Side-chain preferences of a minibinder against a DUF2147 protein

A tryptophan heads a strikingly hydrophobic loop at the binding site of the target, a DUF2147 domain-containing protein from Spirosomataceae. All structures and outcomes here come from computation, not from an assay.

Target sequence: MKLLKVGFYLFFLVYSQSSFAQNTQIADRIVGTWFSENKDLKVEIFKKNDKFYGKVVWFICDPKTPNMEDFKDTENPDPKLRSRPWLGMQVVDNLTFNGKDTWGNGTIYDPNSGRTYDSVVRLKDANTLIVRGYWGFEILGKNMVFYRVG

Starting 70-residue minibinder: QRFFRFFSLYSRPPDYLIRLIEKVLRNGGDPADVRELRRALRDFEAENGDDFDVPEDQDDDEFVALARRR

The loop spans target Trp135 to Leu140 and meets the binder's helices, while the binder's N-terminal segment lies across neighbouring strands. Each step mutates the incumbent, the best design so far, and is compared with it.

Step 1, Leu25→Lys + Asp53→Phe + Phe63→Ser, is predicted to impair binding greatly. In the incumbent, Asp53 hydrogen-bonds with target Arg132, Gly141 and Asn143, Phe63 rests against target Ile139, and Leu25 grazes target Phe137. The mutant cannot be placed reliably, so the loss could be polar, hydrophobic or both.

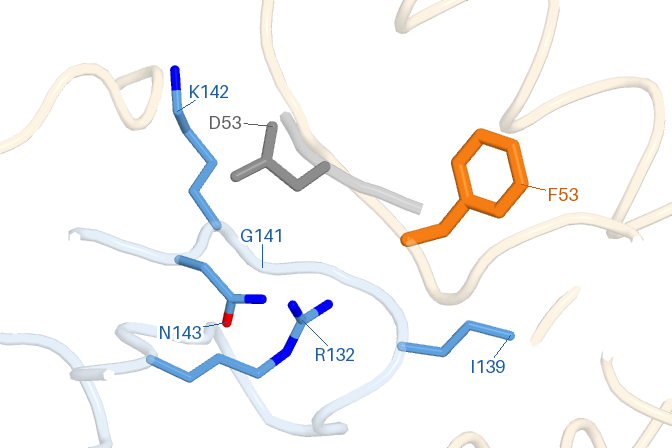
Asp53→Phe near target Arg132, Gly141 and Asn143, with the old side chain gray, the new one orange and target residues blue. Dashes in these pictures mark polar contacts in a single prediction; some don't hold up in repeat predictions, and the text doesn't count them.

Step 2, Leu9→Met + Leu66→Tyr + Arg69→Tyr, is predicted to be neutral. Met9 reaches target Trp135 and Lys142 but lacks leucine's backbone hydrogen bond to target Tyr117. Tyr66 gains a hydrogen bond to target Arg132, while Tyr69 forfeits a salt bridge with target Glu138. These exchanges may cancel, and the incumbent stays.

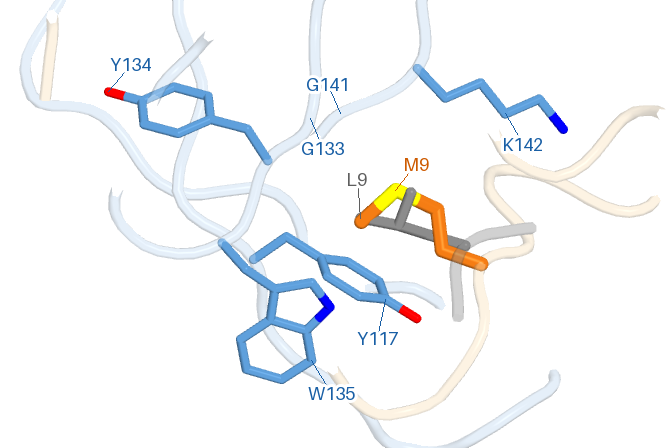
Leu9→Met among target Tyr117, Trp135 and Lys142.

Step 3, Phe6→Leu + Ser11→Pro + Ile18→Pro, is predicted to improve binding. Leu6 retains target Leu41, Val91 and Pro111 but leaves Asp110. Pro11 stays against target Arg115, and Pro18 settles onto target Leu140. Contacts change little, so the prolines may help by restricting the backbone. All three mutations carry forward.

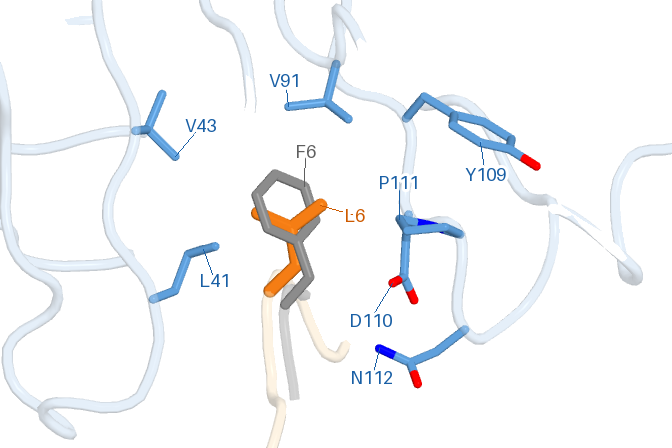
Phe6→Leu beside target Leu41, Val91 and Pro111.

In step 4, Phe3→Leu + Pro11→Asp, the predicted effect is neutral. Leu3 keeps target Cys61 and Asp62 but misses Ile60, and Asp11 forms a salt bridge with target Arg115. Binder Leu9 loses its hydrogen bond to target Tyr117, perhaps offsetting the new charge pair. Neither mutation is kept.

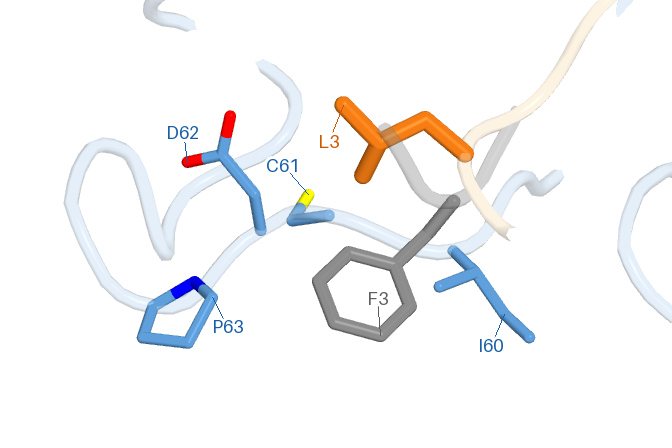
Phe3→Leu next to target Ile60, Cys61 and Asp62.

Step 5, Ile21→Tyr + Asp51→Leu + Arg69→Glu, is predicted to be strongly deleterious. No trustworthy complex emerges, so explanations rest on the old contacts. Tyrosine may crowd the space Ile21 fills among target Phe137, Ile139 and Leu140, and Glu69 may repel target Glu138. Asp51 only brushes target Lys142.

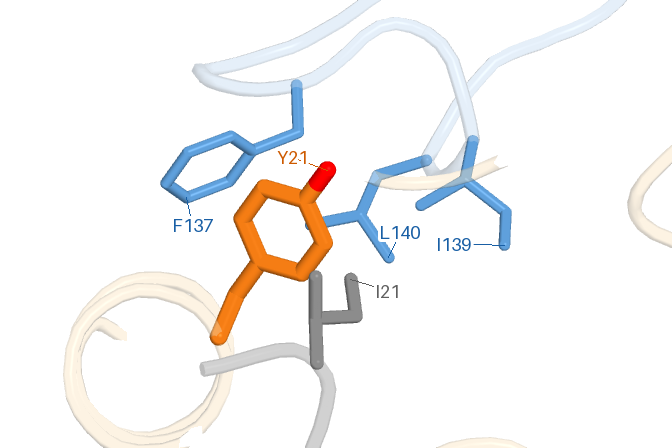
Ile21→Tyr with target Phe137, Ile139 and Leu140.

For step 6, Arg69→Glu + Arg70→Tyr, the predicted effect is strongly negative. Position 69 trades one like-charged neighbour, target Arg122, for another, target Glu138. Tyr70 loses arginine's contact with target Phe137 and its backbone hydrogen bond to target Tyr134. Either change could loosen the binder's C-terminus.

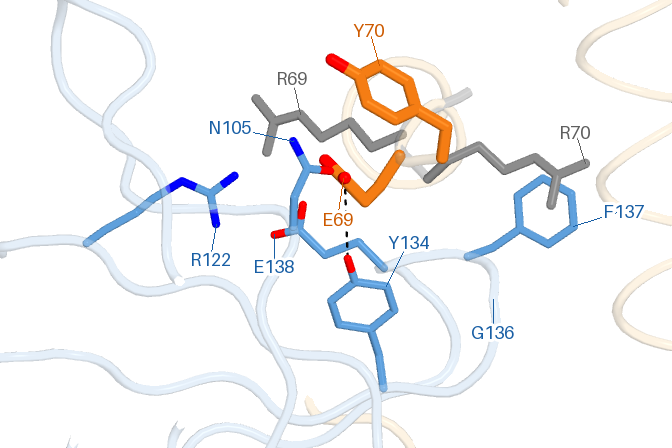
Arg69→Glu + Arg70→Tyr near target Arg122, Tyr134, Phe137 and Glu138.

Step 7, Arg12→Ile + Ile21→His + Asp53→Leu, is predicted to impair binding severely. Ile12 finds no stable partner, and the more polar His21 loses target Ile139. Leu53 touches target Arg132 and Glu138 but gives up hydrogen bonds to the backbone of target Gly141 and Asn143, plausibly a poor exchange.

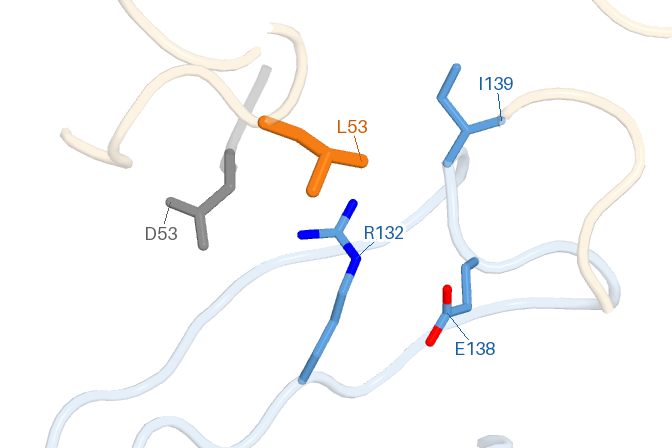
Asp53→Leu near target Arg132 and Glu138, with the old binder laid onto the new pose.

Step 8, Leu25→Phe + Arg70→Ser, has a large negative predicted effect. Phe25 meets target Phe137 more fully, and Ser70 still touches that ring. However, backbone hydrogen bonds from binder positions 70 and 50 to target Tyr134 and Lys142, respectively, disappear, which may outweigh a new salt bridge from binder Asp50 to that lysine.

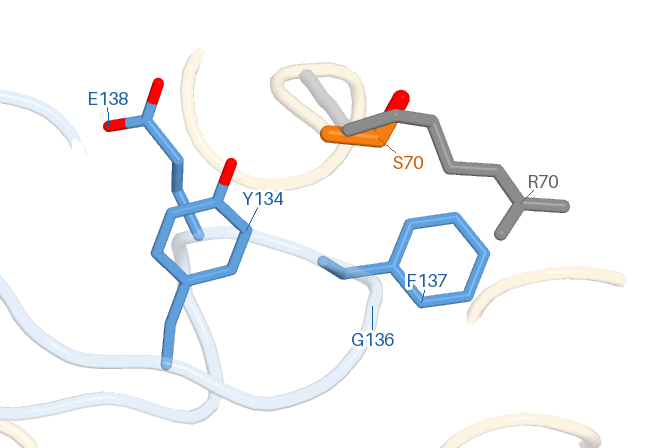
Arg70→Ser beside target Tyr134 and Phe137.

Step 9, Phe4→Ile + Phe7→Val, is predicted to be neutral. Ile4 keeps target Leu41, Phe59 and Trp86 and adds a backbone hydrogen bond to target Asn112. Val7 keeps target Tyr117 and Met144, trading Gly133 and Lys142 for Ile108. Aromatic rings seem dispensable at these positions, though the incumbent stands.

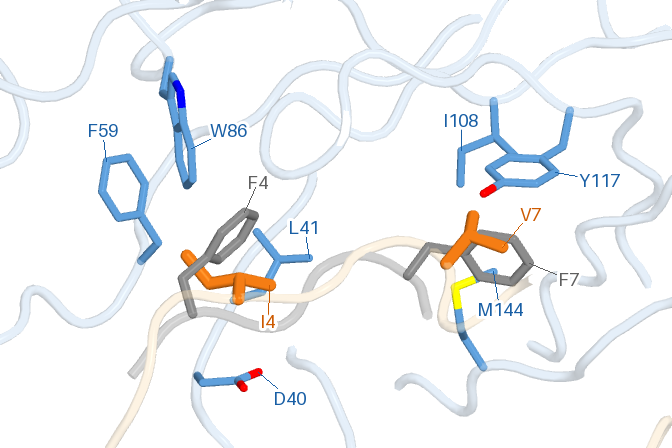
Phe4→Ile + Phe7→Val among target Phe59, Trp86, Tyr117 and Met144.

Step 10, Leu9→Gly + Tyr10→Met, is predicted to be beneficial. Where Tyr10 only skims the surface, Met10 lies against target Tyr117, Trp135, Gly141 and Lys142 and takes over Leu9's backbone hydrogen bond to that tyrosine. Gly9 bonds through its backbone to target Arg115, and its flexibility may let methionine settle in. Both mutations join the incumbent.

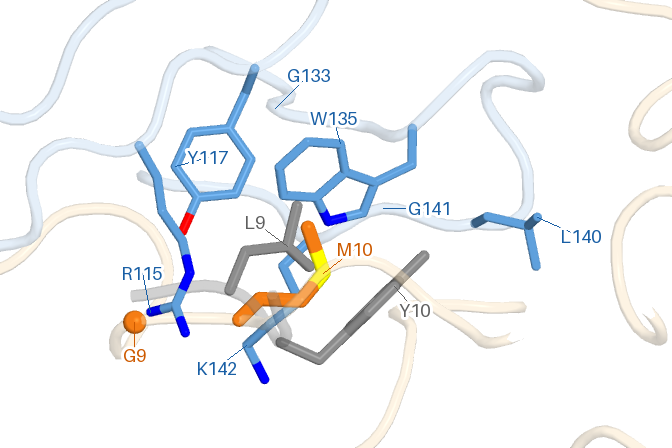
Leu9→Gly + Tyr10→Met with target Arg115, Tyr117 and Trp135.

Step 11, Met10→Tyr + Pro13→Gly, is predicted to be highly deleterious. Tyr10 replaces methionine's contacts with just a backbone hydrogen bond to target Arg115, and Gly13 abandons target Trp135 and Leu140. The binder probably loses its hydrophobic hold around the tryptophan.

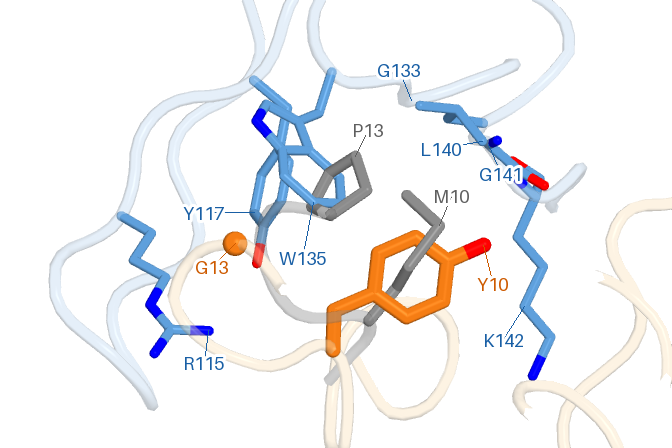
Met10→Tyr + Pro13→Gly near target Tyr117, Trp135 and Leu140.

With Leu6→Phe + Arg12→Val, step 12 is predicted to leave binding about unchanged. Phe6 adds target Leu41, Val91 and Tyr109 to leucine's contacts, and Val12 touches target Trp135 as arginine does. The broader coverage brings no evident net gain, and neither mutation is retained.

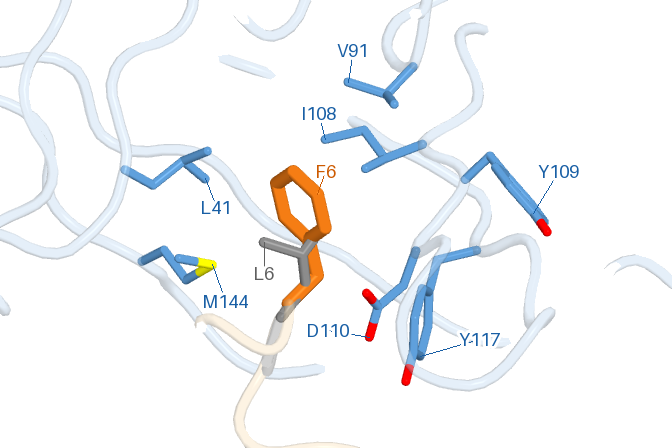
Leu6→Phe among target Leu41, Val91, Ile108 and Tyr109.

In step 13, Phe3→Arg + Asp51→Gly, the predicted effect is positive. Arg3 preserves contact with target Phe71 and Trp86 while adding a salt bridge to target Asp62 and a hydrogen bond to target Asn112. A long chain with a charged tip appears to suit this mixed patch. Gly51 loses a salt bridge to target Lys142 but keeps the backbone hydrogen bond. Both carry forward, their separate contributions unresolved.

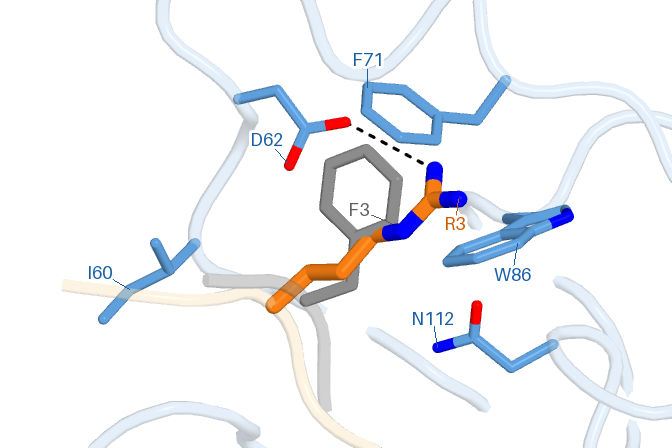
Phe3→Arg beside target Asp62, Phe71, Trp86 and Asn112.

Step 14, Arg5→Leu + Met10→Asn + Asp53→Trp, is predicted to impair binding. Leu5 gains firmer contact with target Asn112, but the short, polar Asn10 keeps only the backbone bond to target Tyr117. Trp53 preserves its backbone bonds yet lacks aspartate's side-chain bond to target Asn143. Either loss could be responsible.

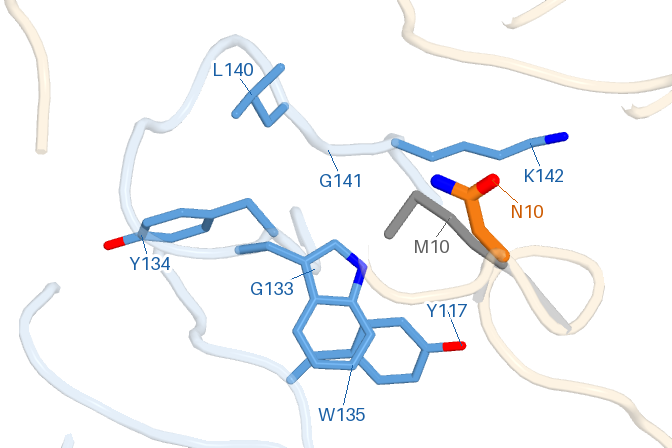
Met10→Asn near target Tyr117, Trp135 and Lys142.

Step 15, Leu6→Pro + Asp50→Ser, is predicted to be deleterious. Pro6, which has no amide hydrogen, loses the backbone bond to target Asp110 along with contact to target Ile108. Uncharged Ser50 cannot sustain the salt bridge with target Lys142. Both changes may contribute.

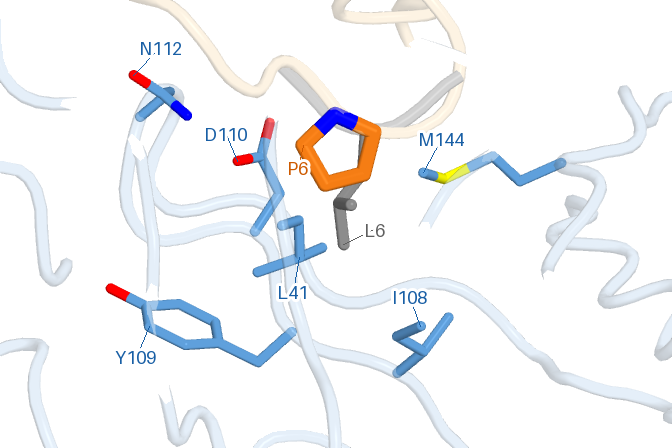
Leu6→Pro with target Ile108, Asp110 and Met144.

For step 16, Met10→Asp + Arg70→Lys, the predicted effect is negative. Asp10 forms a salt bridge with target Arg115 but leaves target Tyr117 and Trp135. Lys70 keeps target Phe137 without the hydrogen bond to target Tyr134. Charge alone seems an inadequate substitute for the lost contacts.

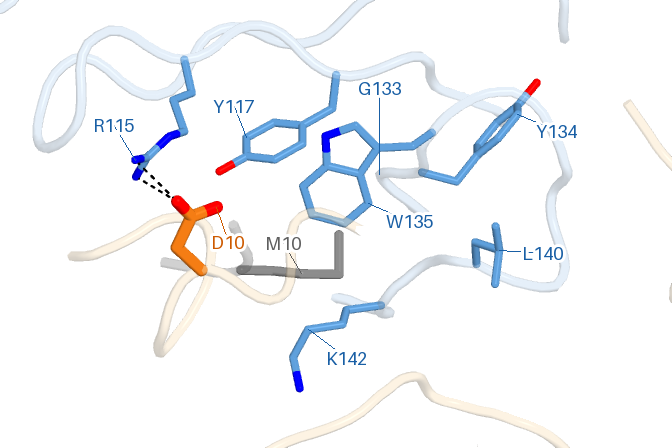
Met10→Asp beside target Arg115, Tyr117 and Trp135.

The best design overall is the incumbent from step 13, carrying Phe3→Arg + Phe6→Leu + Leu9→Gly + Tyr10→Met + Ser11→Pro + Ile18→Pro + Asp51→Gly. It is predicted to bind far better than the start, and its interface is modelled with confidence.

Final sequence: QRRFRLFSGMPRPPDYLPRLIEKVLRNGGDPADVRELRRALRDFEAENGDGFDVPEDQDDDEFVALARRR

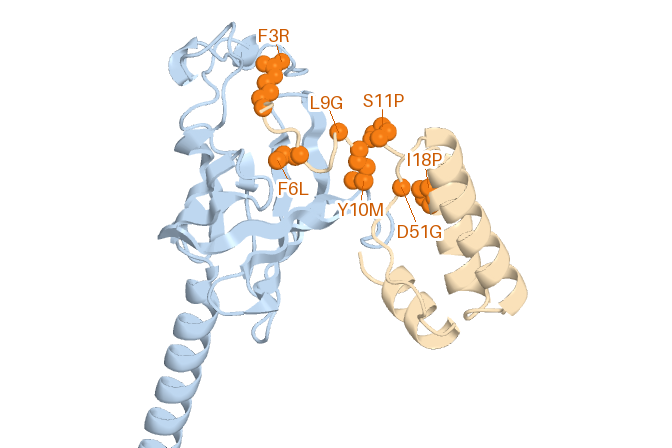
The final complex, with the target pale blue, the binder pale orange and side chains that differ from the start as orange spheres.

The predictions favor an N-terminal segment that combines hydrophobic contact with backbone hydrogen bonds, although each preference is inferred from mutations made together. Arginine at binder position 3 suits target Asp62 and the nearby rings. Positions 4, 6 and 7 accept aliphatic or aromatic side chains. Glycine at 9 with methionine at 10 suits the surface around target Tyr117 and Trp135, and prolines fit at 11, 13 and 18.

Elsewhere, the predictions favor binder Ile21 and Phe63 against target Ile139, Asp53 bonded to the backbone of target Gly141 and Asn143, Asp50 paired with target Lys142, and Arg70 beside target Tyr134 and Phe137. They disfavor designs with proline at binder position 6, tyrosine or short polar residues at 10, polar rings at 21, bulky hydrophobic residues at 53, glutamate at 69, or any tested replacement at 70, even lysine.